Side-chain swaps in a minibinder against a head decoration protein

The starting design was a 66-residue helical minibinder that lay against a head decoration protein from Gammaproteobacteria, mainly through its first helix. The structures and binding outcomes described here all came from computation, and none was measured experimentally.

Target sequence, possibly a single domain of the protein: MPVMTEPVHAGEFIVSEGNNSISRELVELAADLTLLPGTILGKNTSTDVYGPLDPAADTGLQMAAGVLWDHVTTDATGGEGVIIARLAEVDQELLVWPEGITDEQKTTAVSELTSLDIILRTGEQG

Starting binder sequence: SEAEDEEFIAFFVRIQRRVEEYFEERKRKNPEAAAAIERQKAERLANIRANFPPELLERILRRLAQ

Modelled complex:
Amino acid sequence: MPVMTEPVHAGEFIVSEGNNSISRELVELAADLTLLPGTILGKNTSTDVYGPLDPAADTGLQMAAGVLWDHVTTDATGGEGVIIARLAEVDQELLVWPEGITDEQKTTAVSELTSLDIILRTGEQG
Amino acid sequence: SEAEDEEFIAFFVRIQRRVEEYFEERKRKNPEAAAAIERQKAERLANIRANFPPELLERILRRLAQ
């Protein structure tokens, strides 16, 4: 596989947002992750630790809670990352969904993001 | 600054209107979700009231009523 010729950059999925202190949040991420910008995230409601959206989970990770700002890797102890947590319009074509997600599960996740004021758009700037 | 406040208010109001449009369409397509959607709307308004200074809140609410 070639080295990326058009890498996904931090925040490339964002169409509009409030100032970066209002839309973004520094959060704890689960262990052993390698995630791309635009990854849809859920939150474990017992620990408040974020991880990739997992529609099959029952820990809270099945509910969309934010969108990862930049590339993140975490080791066995986890780590921190910046997310879009609220008040943003995002390019739906640049979002990273979990493998195997169904259209119904995607619709549910979109509703959850919308309730956080995170609105999916189709490629429109600004 | 005042210009930054006006830009933010315009952005925030635009977002709230799009959220409203989305959830009104959701209620139309899925009437069984209407009660849950109304609870979400109430929580969202409560968060708005809790998170803005009174002067900014009044401007936001006035714009939203238009």

Toward one end of helix 1, binder F11 rested on target S16, E17, G18 and L87, and binder F12 also touched L87. In the middle, binder I15 and V19 together covered target E89, T114, D117 and I119. Binder R14 and R18 formed salt bridges with target E89, and binder Q16 hydrogen-bonded to target D117. Farther along, binder Y22, F23 and R26 met the target helix bearing V110, S111, T114 and S115. From helix 2, binder R44 reached target D117 and the backbone of S115.

Every swap was made in the binder. Each design was built from, and compared with, the best one up to that point, called the parent.

Design 1. The swap I37L, in helix 2, was predicted to strengthen binding. Neither isoleucine nor leucine made lasting contact with the target. Elsewhere, binder Y22 gained a hydrogen bond to target S111, whose backbone it had bonded to at the start. Leucine generally suits a helix better than the beta-branched isoleucine, so it may have steadied the binder and acted on the interface indirectly. This design became the parent.

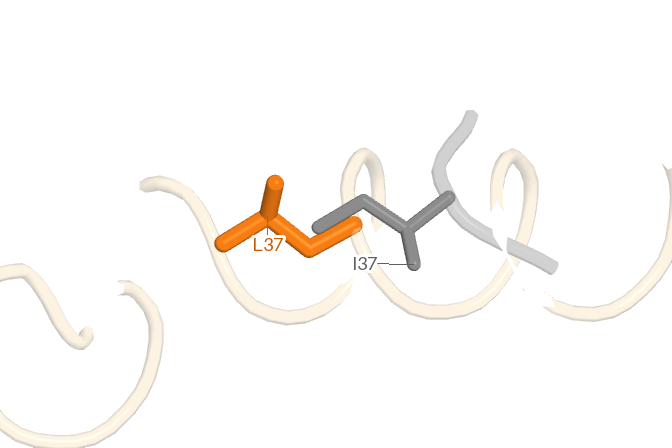
The I37L site, with no target residue near enough to draw; close-ups show the old side chain in gray, the new one in orange and target residues in blue. These views use one predicted model apiece and draw its polar contacts as dashes; a bond that most other predictions lack is treated as absent in the text.

Design 2. K41R, also in helix 2, gave a poorer predicted binder. The swap kept the positive charge, and neither side chain engaged the target consistently, so the contacts did not explain the decline. The parent retained K41.

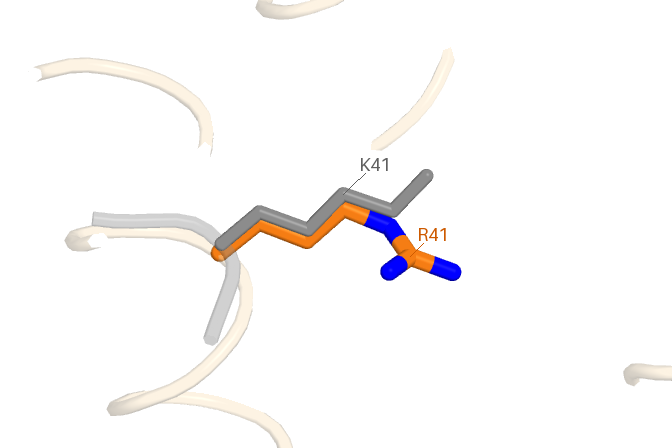
K41R, with no target residue close enough to be shown.

Design 3. R14E, in helix 1, was expected to hurt binding. The arginine had formed a salt bridge with target E89, whereas the glutamate found no regular partner. Reversing the charge removed an attraction and put an acid near an acidic target residue, which probably accounted for the loss. R14 was kept.

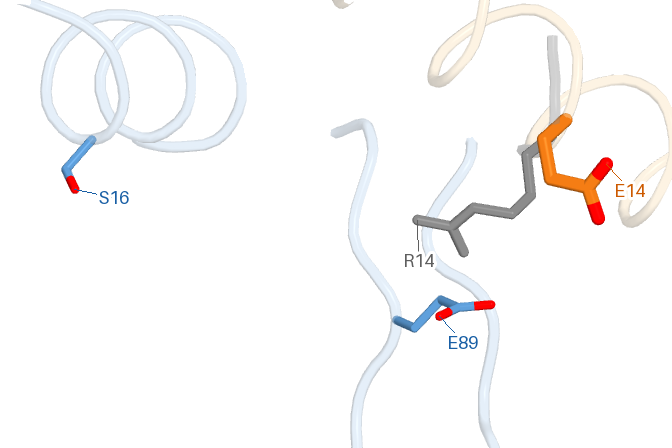
R14E beside target S16 and E89.

Design 4. The helix 1 swap F11V was predicted to be severely damaging. In the parent, the phenylalanine lay across target E17, G18 and L87. With valine, the binder could not be placed on the target with confidence, so no new contacts could be assigned. A glycine such as target G18 leaves room for a broad ring to approach the backbone, and valine was probably too short to cover that surface. The swap was discarded.

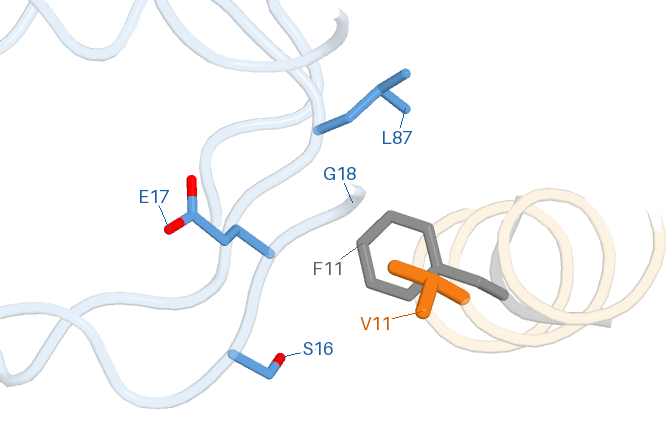
F11V with target S16, E17, G18 and L87.

Design 5. With Y22T, farther along helix 1, the design was far inferior by the score. The tyrosine had leaned against target V110, S111 and T114 and hydrogen-bonded to S111. The threonine variant yielded no reliable binding arrangement. Threonine keeps a hydroxyl but has neither the reach nor the flat surface of tyrosine, which suggested that a hydroxyl alone was not enough against this target helix. The parent was unchanged.

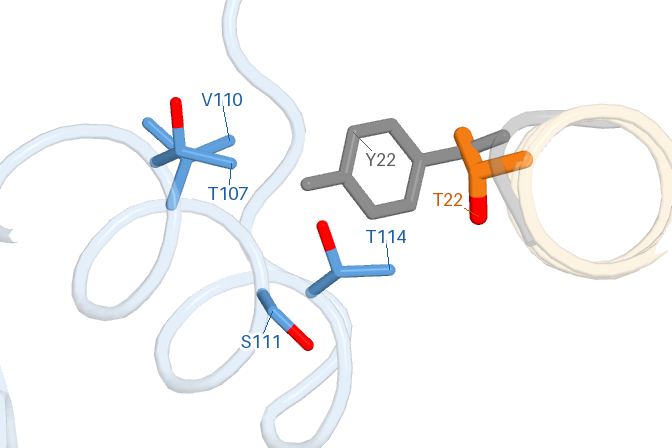
Y22T next to target T107, V110, S111 and T114.

Design 6. Q16E, in the middle of helix 1, was predicted to weaken binding greatly. The glutamine had hydrogen-bonded to target D117, and after the swap the position of the binder became uncertain. Glutamate has nearly the same shape, but it exchanges a neutral amide for a negative charge. Repulsion from target D117 was a likely cause, and the swap was not carried forward.

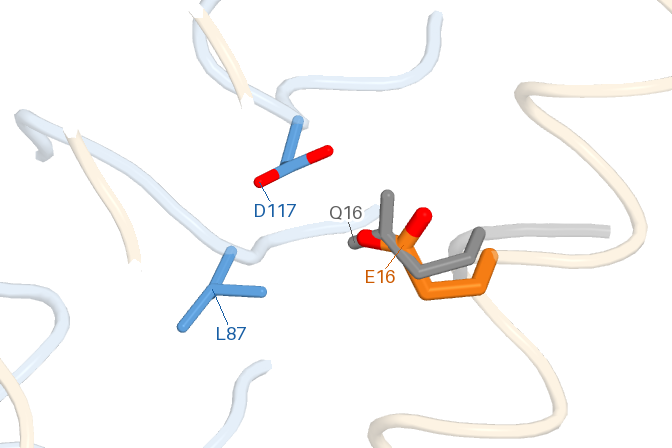
Q16E with target L87 and D117.

Design 7. N30M and A33I, made together in the loop between helices 1 and 2, gave a much better predicted binder. Neither position held a persistent contact with the target before or after. Both swaps added hydrophobic bulk, which might have firmed up the turn and the alignment of the helices, although the interface contacts offered no explanation. The gain could not be assigned to either swap alone. Both joined I37L in the new parent.

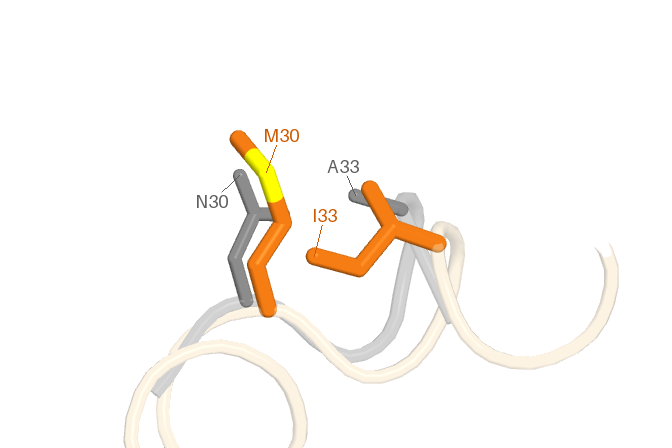
N30M and A33I, with no target residue within drawing range.

Design 8. K41R, made this time in the parent carrying the loop swaps, was predicted to weaken binding. Position 41 again stayed clear of the target, but binder R44, one helical turn away, lost its hydrogen bond to the backbone of target S115. The bulkier arginine may have disturbed that neighbor, though no such loss was noted in design 2. Lysine was preferred in both backgrounds and was retained.

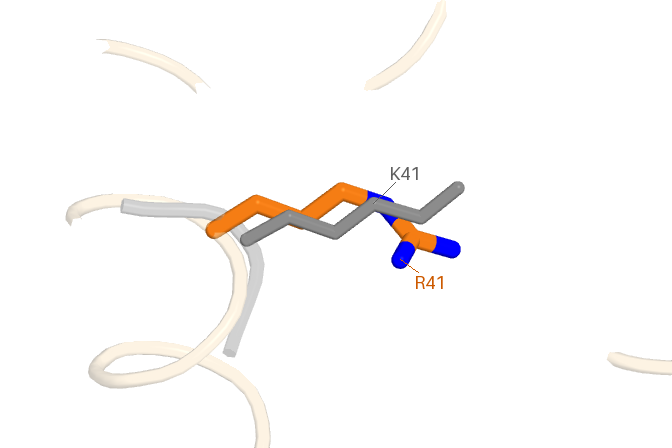
K41R in the parent from design 7, with no target residue near enough to appear.

Design 9. I48L, in helix 2, was expected to hurt binding badly. The isoleucine had made no sustained target contact, and the leucine only grazed target L87. Binder R44 came to rest against target S115 and binder F52 against target L87, while binder Y22 lost its hydrogen bond to target S111. These scattered changes suggested that the altered side-chain shape had shifted how the binder sat. The same exchange had been favorable at position 37, so its value evidently depended on the surroundings. I48 was kept.

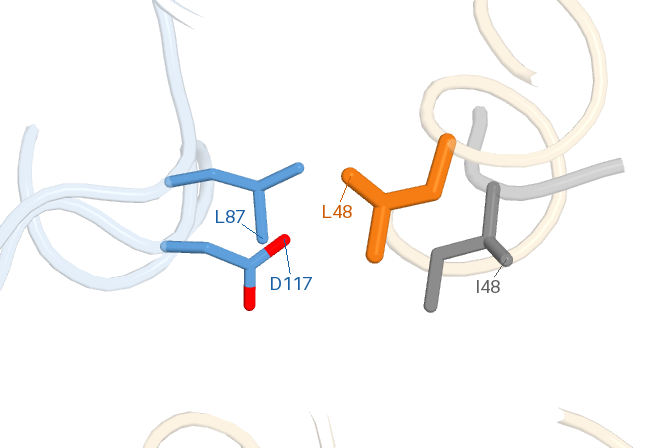
I48L near target L87 and D117, with the old binder superimposed on the new pose.

Design 10. Combining Y22F in helix 1 with I33L in the loop gave a design that was much inferior by the score. The phenylalanine preserved the ring contacts with target V110, S111 and T114 but, lacking a hydroxyl, lost the hydrogen bond to S111. Position 33 remained away from the target. The missing hydroxyl was a plausible cause, but so was altered packing in the loop, and the two were not separated. Neither swap was kept.

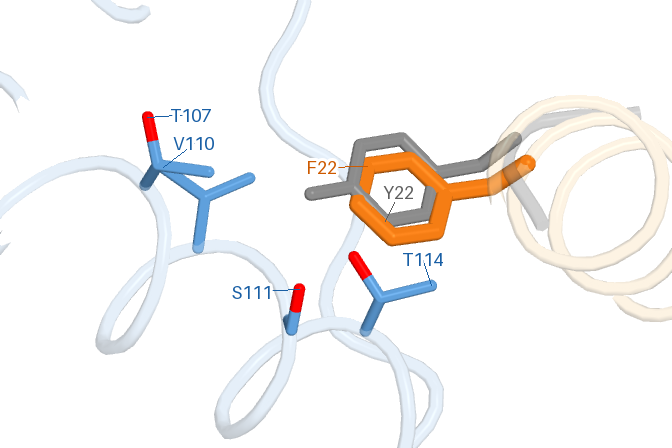
The Y22F swap of this pair, with target T107, V110, S111 and T114.

Design 11. R26F, late in helix 1, was predicted to be highly damaging. The arginine had hydrogen-bonded to target S111, whereas the phenylalanine lay against target V110 and S111. Binder Y22 lost its contacts with both of those residues, instead touching target I119 and hydrogen-bonding to the backbone of target L120. The new ring appeared to have displaced the tyrosine, and the replacement contacts apparently did not compensate. The parent kept R26.

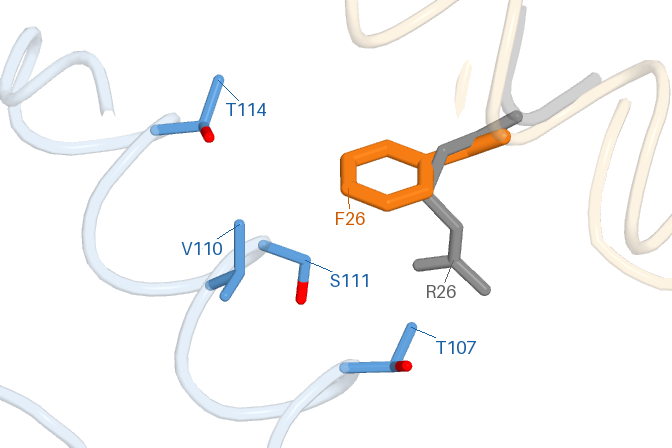
R26F alongside target T107, V110, S111 and T114.

Design 12. F52L, in the loop after helix 2, produced a far poorer predicted binder. The phenylalanine had no consistent target contact in this parent, and the leucine merely brushed target I22. Binder F8, R44 and N51 gained contacts with target N19, S115 and R86, respectively. However, binder Y22 lost its hydrogen bond to target S111, binder F23 lost contact with that serine, and binder R44 lost its bond to the target S115 backbone. The ring may have supported the binder's own packing and thereby its seating on the target. The swap was dropped.

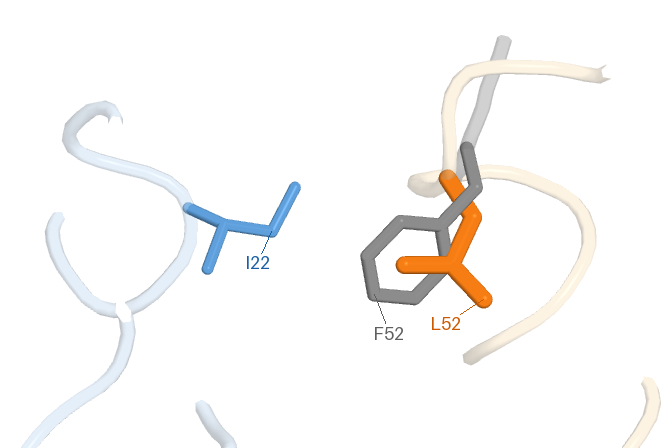
F52L near target I22, with the old binder overlaid on the new pose.

Design 13. F8L, early in helix 1, was predicted to weaken binding sharply. The phenylalanine had touched target I22, and the leucine touched both I22 and G18. Binder R44, N51 and F52 also gained contacts, with target S115, R86 and I22, respectively. As in design 12, though, the hydrogen bonds from binder Y22 to target S111 and from binder R44 to the target S115 backbone disappeared. The smaller side chain may have let the binder settle differently, and touching more residues did not mean a better fit. F8 stayed.

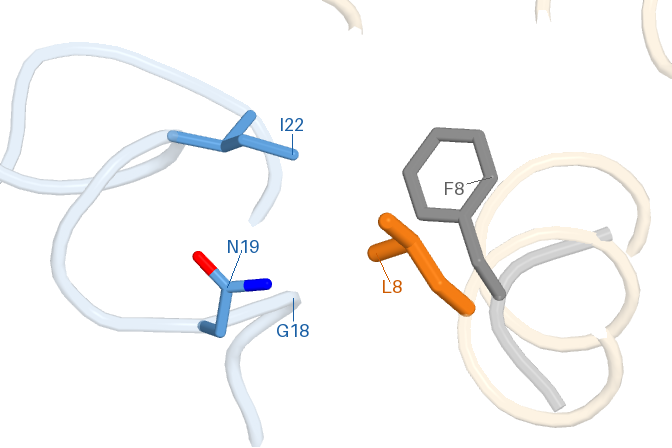
F8L with target G18, N19 and I22.

Design 14. Q16N, in helix 1, was predicted to be advantageous. The shorter asparagine gave up the hydrogen bond to target D117 and made no stable target contact. Elsewhere, the backbone of binder E4 bonded to target N19, binder F8 reached target L87, and binder Q40 bonded to target S111. Binder F12 left target L87, binder F23 left target S111, and binder Y22 lost its bond to S111, although it had one to that residue's backbone. A shorter neutral side chain may have allowed a more favorable seating. The bond to target D117 was thus dispensable, which pointed to charge as the problem in design 6. This design became the parent.

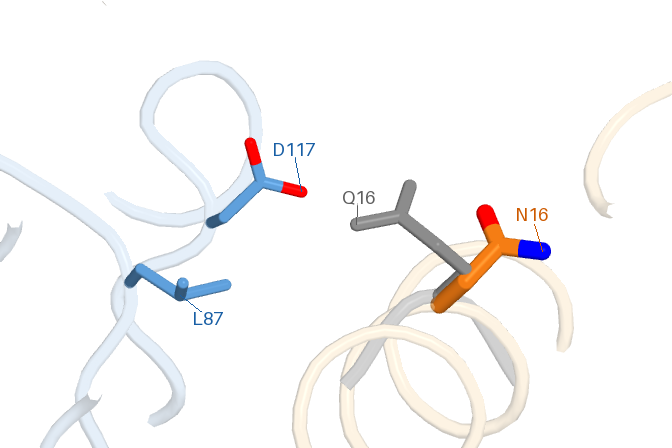
Q16N beside target L87 and D117.

Design 15. E4H and Y22T, at opposite ends of helix 1, were together expected to hurt binding substantially. The histidine variant lacked the backbone hydrogen bond to target N19. The threonine touched only target T114, giving up the tyrosine's contacts with V110 and S111. Binder Q40 moved from target S111 toward S115 and binder F12 regained target L87, while binder R44 and F52 lost contact with target S115 and R86, respectively. Y22T alone had been very damaging in design 5 and probably contributed here, but the effect of E4H remained unknown. Both were discarded.

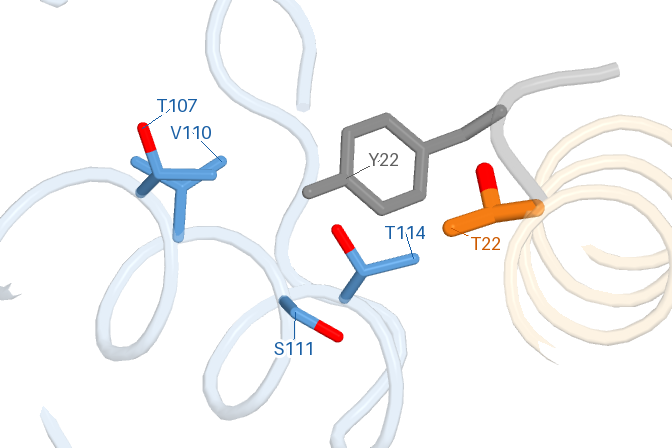
The Y22T swap of this pair, with target T107, V110, S111 and T114.

Design 16. R18I in helix 1, paired with N51D in helix 2, gave a much poorer predicted binder. The arginine had formed a salt bridge with target E89 and touched target I119 and R121, despite sharing the latter's charge. The isoleucine kept only the I119 contact. At position 51, aspartate turned a hydrogen bond with target R86 into a salt bridge. Binder F12 regained target L87, but binder V19, F23 and Q40 lost packing against target I119, T114 and S111, respectively. Losing the bridge to E89 may have outweighed the new one, although neither swap was tested alone. The parent was retained.

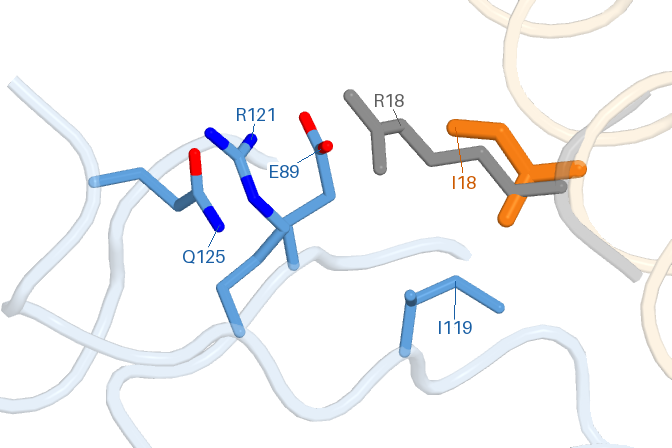
The R18I swap of this pair, with target E89, I119, R121 and Q125.

The best design overall was design 14, which carried Q16N, N30M, A33I and I37L. It was a far better predicted binder than the start, and its interface was modelled with confidence. None of the four new side chains made lasting contact with the target.

Final binder sequence: SEAEDEEFIAFFVRINRRVEEYFEERKRKMPEIAAALERQKAERLANIRANFPPELLERILRRLAQ

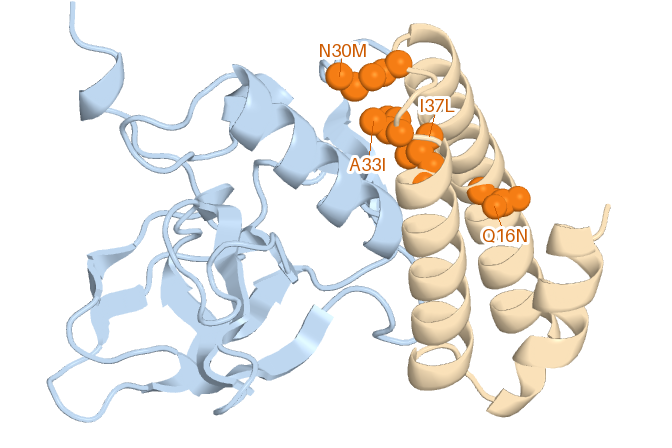
The whole final complex, with the target in pale blue, the binder in pale orange and the side chains that differ from the start as orange spheres.

For this target, the predictions favored an interface carried by helix 1, with large aromatic side chains near both ends. Binder F8 and F11 covered the target patch formed by S16 to N19, I22 and L87, and smaller aliphatic replacements fared much worse. Binder Y22 covered target V110, S111 and T114, with the long, polar R26 beside it bonding to S111. A small residue at binder position 22 or a competing ring at 26 was disfavored. Binder I15, V19 and F23 supplied hydrophobic contact along the way but were never varied.

Near the acidic target residues E89 and D117, the predictions favored positive or neutral side chains. Binder R18 and R44 formed the final salt bridges, arginine was preferred to glutamate at 14, and a short neutral amide did best at 16. Acids at binder positions 14 and 16 were changes to avoid. Binder Q40 and N51 added hydrogen bonds to target S111 and R86, and F52, better left aromatic, ended up against target I22, R86 and L87. Behind the interface, the predictions favored the hydrophobic pair M30 and I33, leucine at 37, lysine at 41 and isoleucine at 48, so even conservative swaps away from the target could not be assumed harmless.